# Shaping a minibinder against the trigger factor PPIase domain

The target is the FKBP-type PPIase domain of trigger factor from *Maridesulfovibrio salexigens*.

Target sequence: GELASVTFSAEMDGEPIPGVQADNFDLPIGEGHSLEEFEEFVKTLKAGESGETDITFPEDFINSDLAGKTATMKVTVHAVKERKMP

Starting binder sequence: PEEIIEELIRIVREAARGDEEAARRAQDRVFEIADEAAERGLNSRRVRRAIFFAILAVIIIINENKERRRQQ

Modelled complex:
Amino acid sequence: GELASVTFSAEMDGEPIPGVQADNFDLPIGEGHSLEEFEEFVKTLKAGESGETDITFPEDFINSDLAGKTATMKVTVHAVKERKMP
Amino acid sequence: PEEIIEELIRIVREAARGDEEAARRAQDRVFEIADEAAERGLNSRRVRRAIFFAILAVIIIINENKERRRQQ
């Protein structure tokens, strides 16, 4: 499988969402292990590219400020690497 | 599939109650569950969606812990 090293942040109504942010996070992007639409979006980005996609949080999400809401995720792909798992 | 989703919910709740190390261990555990589900053919669309949002929930918890430390 493959991993993408990404930096991402999120906004809602043009306002940054504190805490929906990661630097150099290794995200699985192969073999259907995660949200299909998000994996496909990330795969459209080459190393060094950035893009935006919308994510809708489930109604039962543990963070009540986000539950049922749609955020714009801004993603930068740094690298794609081979996942090494035992 | 309900067992996997229930375990993910439990892991996120435990991360929210724990310290920073507990949240990082929760992140590792979610990835382990993702791999196990895929190996067992239990990675349905519902399960994959639950895994994705569990990852986001744990990231938010970790970041909230870091922000609290900076402001104290």
């Amino acid at each position: 499988g493959e991993l993408a090293s990404v930096t991402f942040s999120a906004e809602m109504d043009g306002e940054p969402i504190p805490g929906v942010q990661a630097d150099n996070f290794d995200l699985p992007i192969g073999e259907g292990h995660s949200l299909e639409e998000f994996e496909e979006f990330v795969k459209t980005l080459k190393a060094g590219e950035s893009g935006e996609t919308d994510i809708t949080f489930p109604e039962d999400f543990i963070n009540s400020d986000l539950a049922g809401k749609t955020a714009t995720m801004k993603v930068t792909v740094h690298a794609v690497k081979e996942r090494k798992m035992p | 599939p309900e067992e996997i989703i229930e375990e993910l919910i439990r892991i996120v709740r435990e991360a929210a109650r724990g310290d920073e190390e507990a949240a990082r261990r929760a992140q590792d555990r979610v990835f382990e569950i993702a791999d196990e589900a895929a190996e067992r053919g239990l990675n349905s669309r519902r399960v994959r969606r639950a895994i994705f949002f569990a990852i986001l929930a744990v990231i938010i918890i970790i970041n909230e812990n870091k922000e609290r430390r900076r402001q104290q």

All structures and binding changes here are predicted by a computational model, not measured.

## Helix 3 and the charged rim

The first mutant carries Phe53Leu in binder helix 3, and its predicted binding is weaker than that of its parent, the starting design. Phe53 lies against target Ile55, Thr56, Phe57, Pro58 and Phe61. Leucine no longer reaches Ile55 or Thr56, suggesting that this largely nonpolar patch suits a broad aromatic ring. The parent is kept, as it is whenever a mutant brings no improvement.

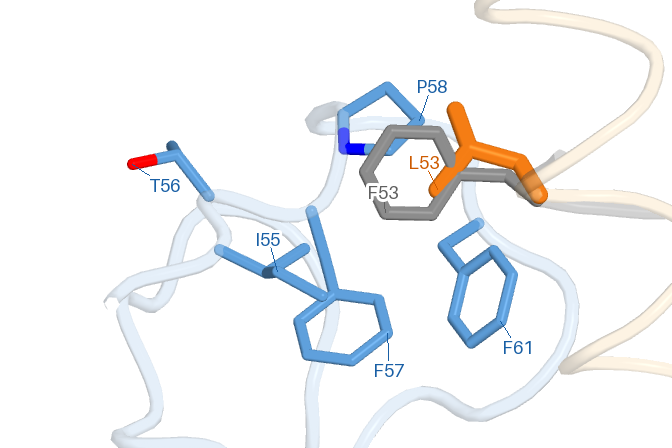
Phe53Leu beside target Ile55, Phe57, Pro58 and Phe61, with the old side chain gray, the new one orange and target residues blue. These views use one predicted model apiece and draw its polar contacts as dashes; the text goes by what most predictions agree on, which may be fewer bonds.

Combining Asp35Ala in helix 2 with Arg45Val in helix 3 leaves predicted binding about the same. Asp35 gives up its salt bridge to target Arg83, and the alanine only grazes target His33. Valine loses the bridge from Arg45 to target Glu37 and finds no steady partner. Neither ion pair seems essential in this parent.

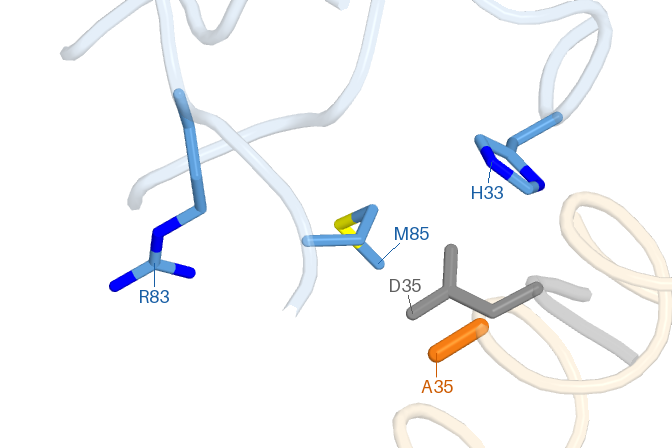
Asp35Ala near target His33, Arg83 and Met85.

Arg49Met with Phe53Leu, both in helix 3, is expected to hurt. Methionine rests against target Leu35 as the arginine does, while Leu53 again loses target Ile55 and Thr56. Since Phe53Leu is unfavorable alone, the missing ring probably explains the result.

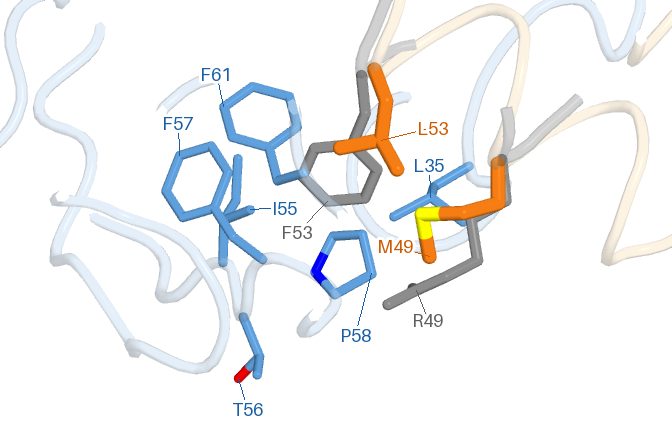
Arg49Met and Phe53Leu with target Leu35, Ile55, Phe57 and Phe61.

With Phe31Met in helix 2 and Arg48Glu in helix 3, predicted binding is essentially unchanged. Met31 keeps target Pro28 but loses Phe25. Glu48 stays against target Gly32, giving up the arginine's contacts with His33 and Ser34 and its salt bridge to Glu36. The contacts do not explain why these losses are tolerated.

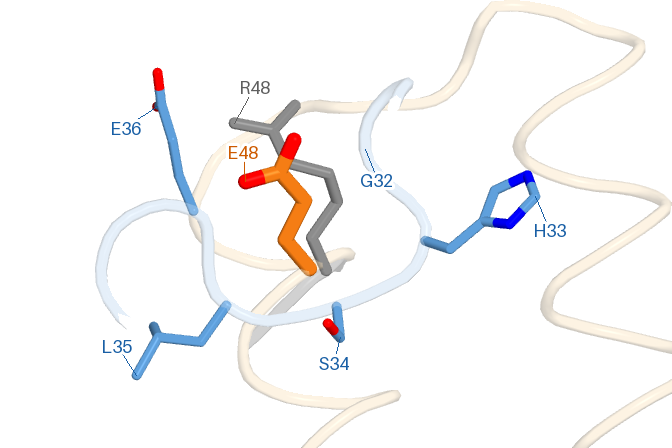
Arg48Glu beside the target segment from Gly32 to Glu36.

Glu3Ala, in helix 1, is expected neither to help nor to hurt. Neither side chain touches the target steadily. The bridge from binder Arg45 to target Glu37 disappears even here, as in every mutant so far, so it is probably fragile and of little weight.

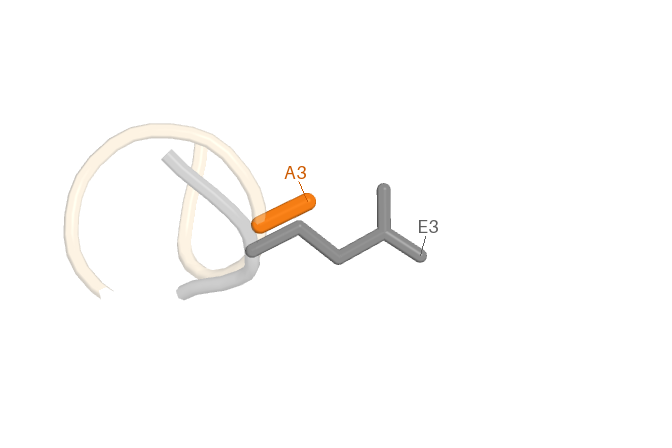
Glu3Ala, with no target residue close enough to be drawn.

The loop mutation Asn43Arg also makes little difference to predicted binding. Asn43 forms a hydrogen bond to the backbone of target Gly32, whereas arginine merely brushes target Glu31. That bond appears dispensable, perhaps because water can replace it.

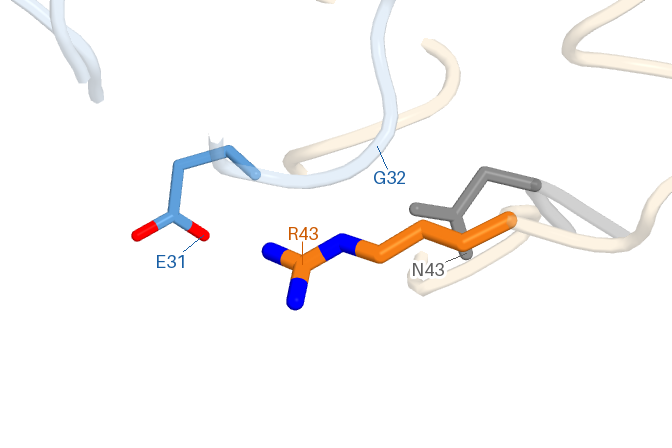
Asn43Arg near target Glu31 and Gly32.

Ala57Gly, in helix 3, leaves the binder about as likely to bind, by the model. The alanine methyl sits against target Phe61, while glycine only skims Phe61 and Ile62. A new contact between binder Ala16 and target Ile62 may offset the loss.

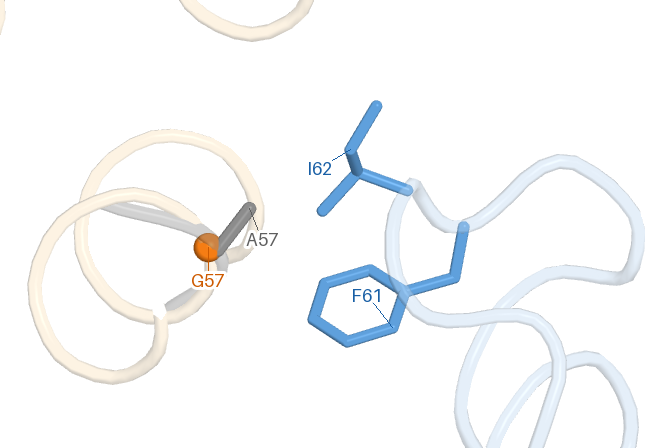
Ala57Gly beside target Phe61 and Ile62.

## Around target His33

Phe52Met with Ile55His, both in binder helix 3, is predicted to improve binding. The flexible methionine keeps the ring's contacts with target Leu35, Phe38 and Ile55 and adds Ser34. His55 lies against target Phe25, like the isoleucine, but also hydrogen-bonds to target His33. Nearby, binder Phe31 gains contact with His33, and binder Arg48 switches its salt bridge from target Glu36 to Glu39. Adding a polar bond while preserving nonpolar contact plausibly helps, although neither mutation can be credited alone. This mutant becomes the parent.

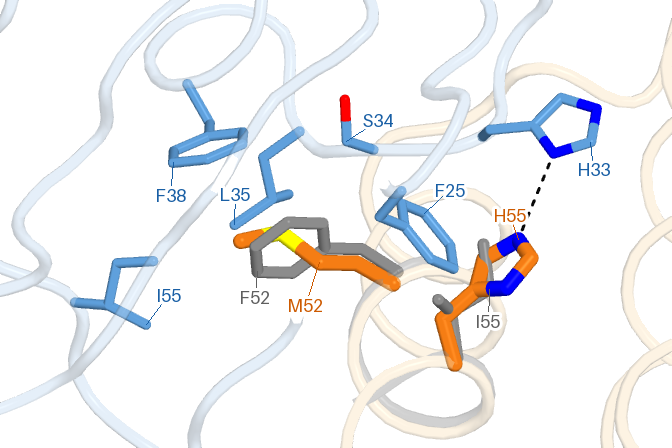
Phe52Met and Ile55His among target Phe25, His33, Leu35, Phe38 and Ile55.

Against this new parent, Glu6Arg in helix 1 with Ile51Val in helix 3 reduces predicted binding. Position 6 has no steady target contact before or after, and position 51 touches target His33 either way. Elsewhere, binder Phe31 shifts from target Phe25 toward Leu3 and Arg83, and binder Arg48 loses its bonds to target Ser34 and Glu39.

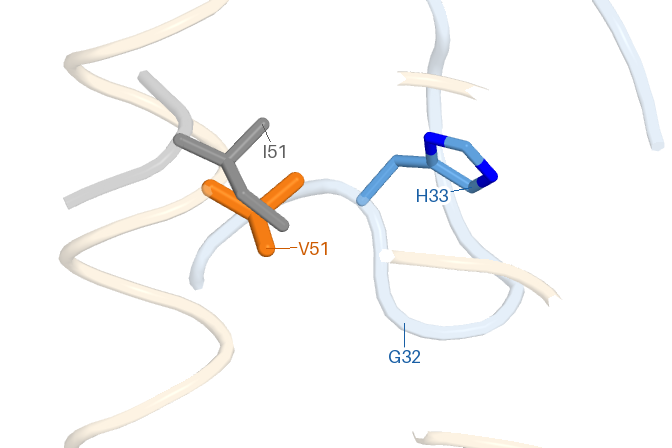
Ile51Val from the double mutant, beside target Gly32 and His33.

Ile51Val alone is likewise predicted to impair binding, so it could account for the preceding result. Valine still meets target His33, and the contacts show no clear cause. Being one carbon smaller, it may fill the space less snugly.

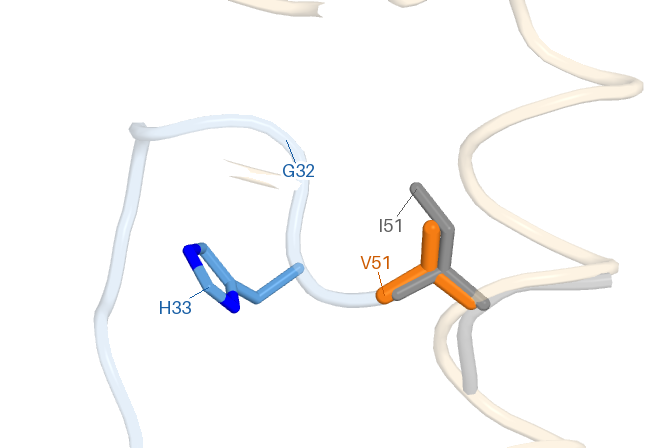
Ile51Val alone, beside target Gly32 and His33.

Ala34Ser in helix 2 with His55Asp in helix 3 makes predicted binding much weaker. Serine replaces the alanine's nonpolar contact with target His33 by a hydrogen bond. Asp55 stays against target Phe25 but loses the bond to His33, and binder Phe31 and Asp35 lose their links to His33 too. A carboxylate beside a nonpolar ring may be costly, though the mutations are not tested separately.

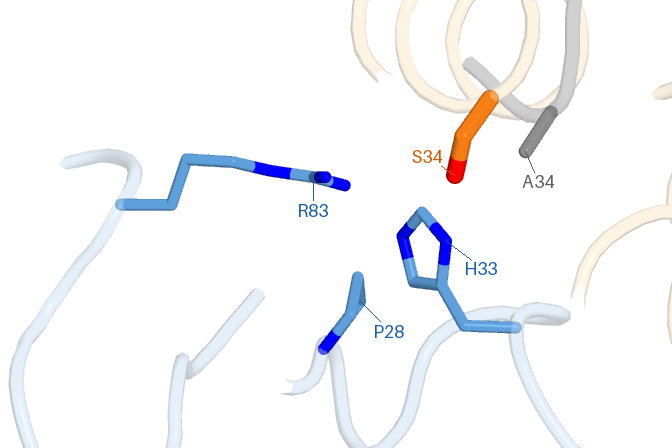
Ala34Ser near target Pro28, His33 and Arg83.

Asp35Glu, in helix 2, is less likely to bind, by the model. In the current parent, Asp35 hydrogen-bonds to target His33 and pairs with Arg83, despite the like charge of target Glu31 nearby. Glutamate instead lies against target Met85, while binder Phe31 and Ala34 lose His33. The charge is conserved, so the extra length is the likely problem.

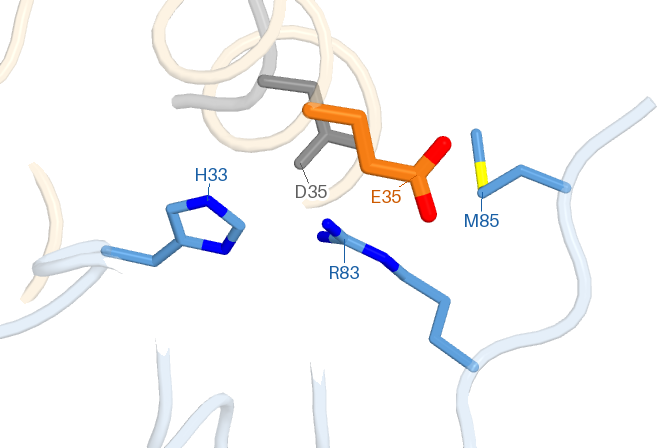
Asp35Glu with target His33, Arg83 and Met85.

## From target Gly19 to the aromatic patch

Ala57Ser with Asn63Leu, both in binder helix 3, is expected to hurt greatly. In the parent, Ala57 touches target Phe61, and binder Asn63 hydrogen-bonds to the backbone of target Gly19 and Gln21. The model cannot place the mutant reliably, so its contacts are unknown.

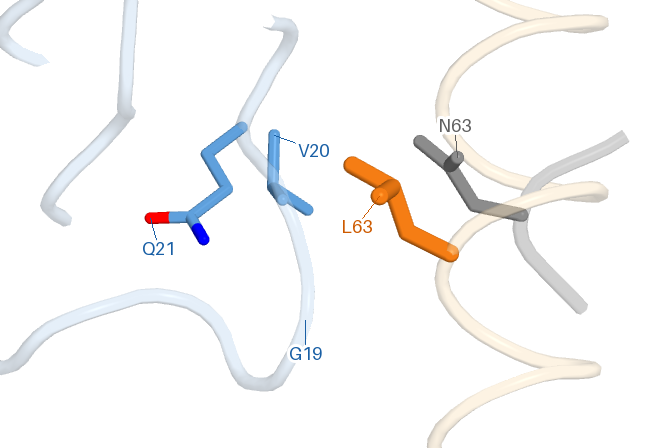
Asn63Leu from the double mutant, near target Gly19, Val20 and Gln21.

With Asn63Leu alone, predicted binding is again sharply reduced. The binder's placement is once more uncertain, so Ala57Ser is not needed for this effect. Leucine resembles asparagine in size but lacks its amide, which suggests that the bonds to the target backbone anchor this end of the helix.

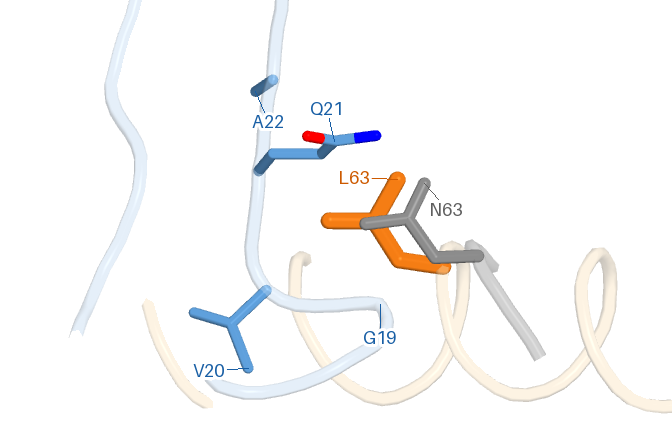
Asn63Leu alone, beside the target segment from Gly19 to Ala22.

Leu56Glu, also in helix 3, is predicted to impair binding severely. Leu56 nestles against target Phe8 and Met73, whereas the mutant has no dependable modelled position. Burying a charge among these nonpolar side chains probably strips it of water without supplying a partner.

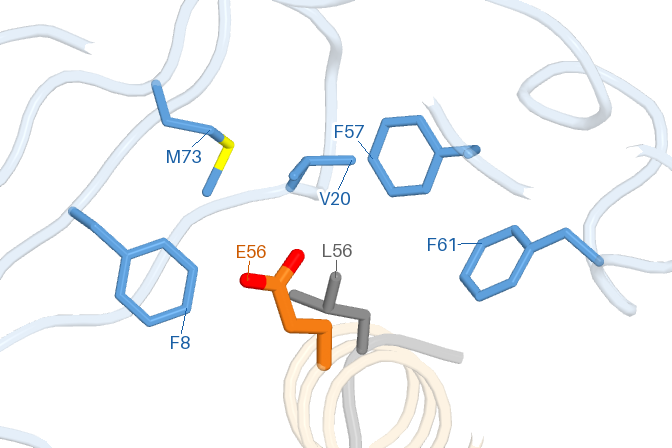
Leu56Glu among target Phe8, Val20, Phe57, Phe61 and Met73.

For Gln27Lys in helix 2 with Ile60Val in helix 3, predicted binding holds about level. Lysine loses the glutamine's faint touch on target Phe25. Position 60 trades target Val20 and Phe61 for target Asn63. Binder Leu56 now reaches Phe61, and binder Glu64 hydrogen-bonds to target Asn63, which may compensate. Neither mutation is carried forward.

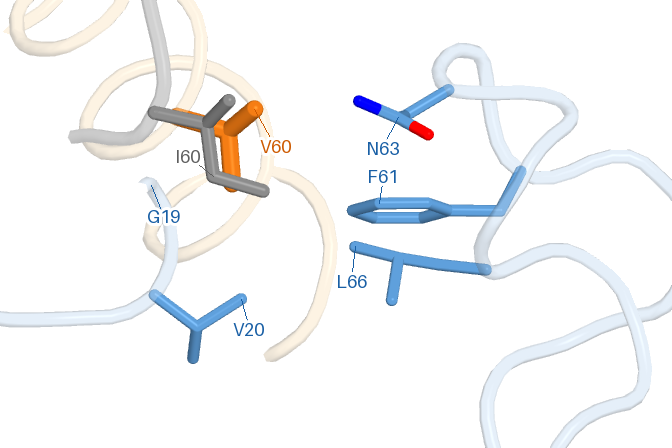
Ile60Val near target Val20, Phe61 and Asn63.

## Helix 2 along the target's Glu31 loop

Asp35Ile makes the binder far less likely to bind, by the model. Isoleucine touches target Arg83 but can form neither the aspartate's salt bridge to it nor the hydrogen bond to target His33. Binder Phe31 and Ala34 also lose His33, as they do with glutamate here. Alanine is tolerated in the starting design alongside Arg45Val, so added bulk may matter as much as lost bonds, or Asp35 may matter more in this parent.

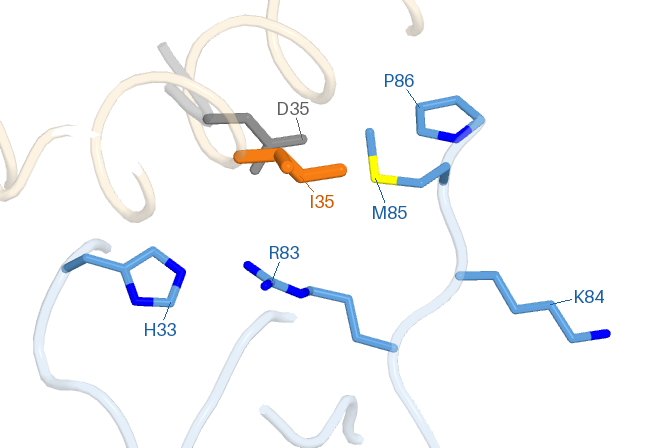
Asp35Ile with target His33, Arg83 and Met85.

With Ala38Tyr, about a turn further along helix 2, predicted binding is stronger. Alanine scarcely reaches target Glu31. Tyrosine lies across target Gly30 and Glu31 and hydrogen-bonds to the Gly30 backbone. Its long, polar-tipped ring apparently spans a gap that a methyl group leaves open, and the mutation is kept.

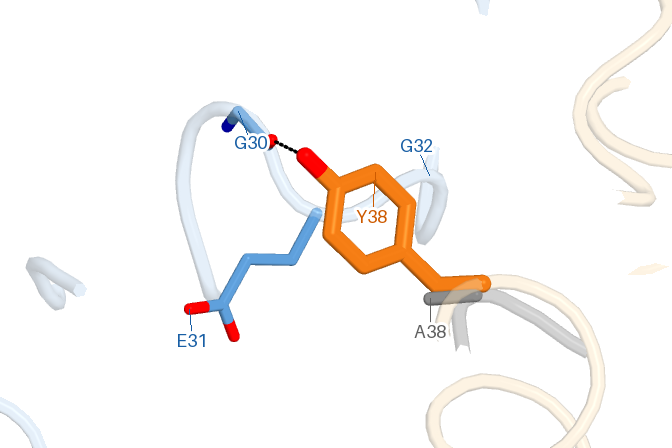
Ala38Tyr beside target Gly30, Glu31 and Gly32.

## The interface as a whole

The best design carries Ala38Tyr, Phe52Met and Ile55His, and its predicted binding is much stronger than that of the starting design, with a confidently modelled interface.

Final binder sequence: PEEIIEELIRIVREAARGDEEAARRAQDRVFEIADEAYERGLNSRRVRRAIMFAHLAVIIIINENKERRRQQ

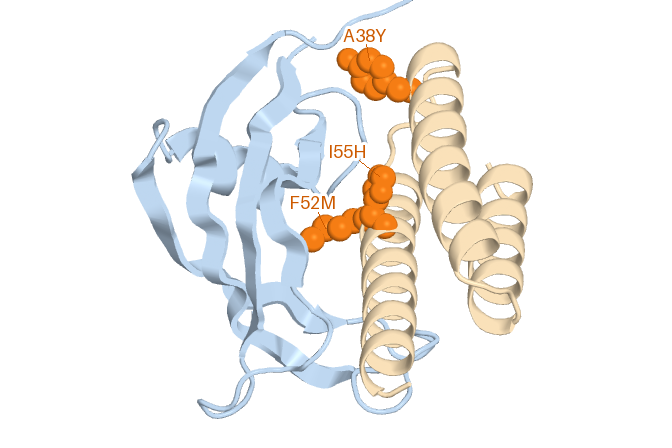
The final complex, with the target pale blue, the binder pale orange and side chains that differ from the start as orange spheres.

The predictions favor a nonpolar face on binder helix 3, with aromatic Phe53 against target Phe57, Pro58 and Phe61, Leu56 against target Phe8, and isoleucine rather than valine at position 51. Met52 and His55 are favored as a pair, the first covering target Leu35 and Phe38 and the second bonding to target His33.

Around that face, they favor polar groups of suitable reach: binder Asp35 for target His33 and Arg83, the amide of binder Asn63 for the backbone of target Gly19 and Gln21, and binder Tyr38 for the backbone of target Gly30. Binder positions 3, 43 and 45 appear more forgiving. The changes to avoid, by the model, are a negative charge at 56, leucine at 53 or 63, a longer or bulky nonpolar side chain at 35, and Ser34 combined with Asp55.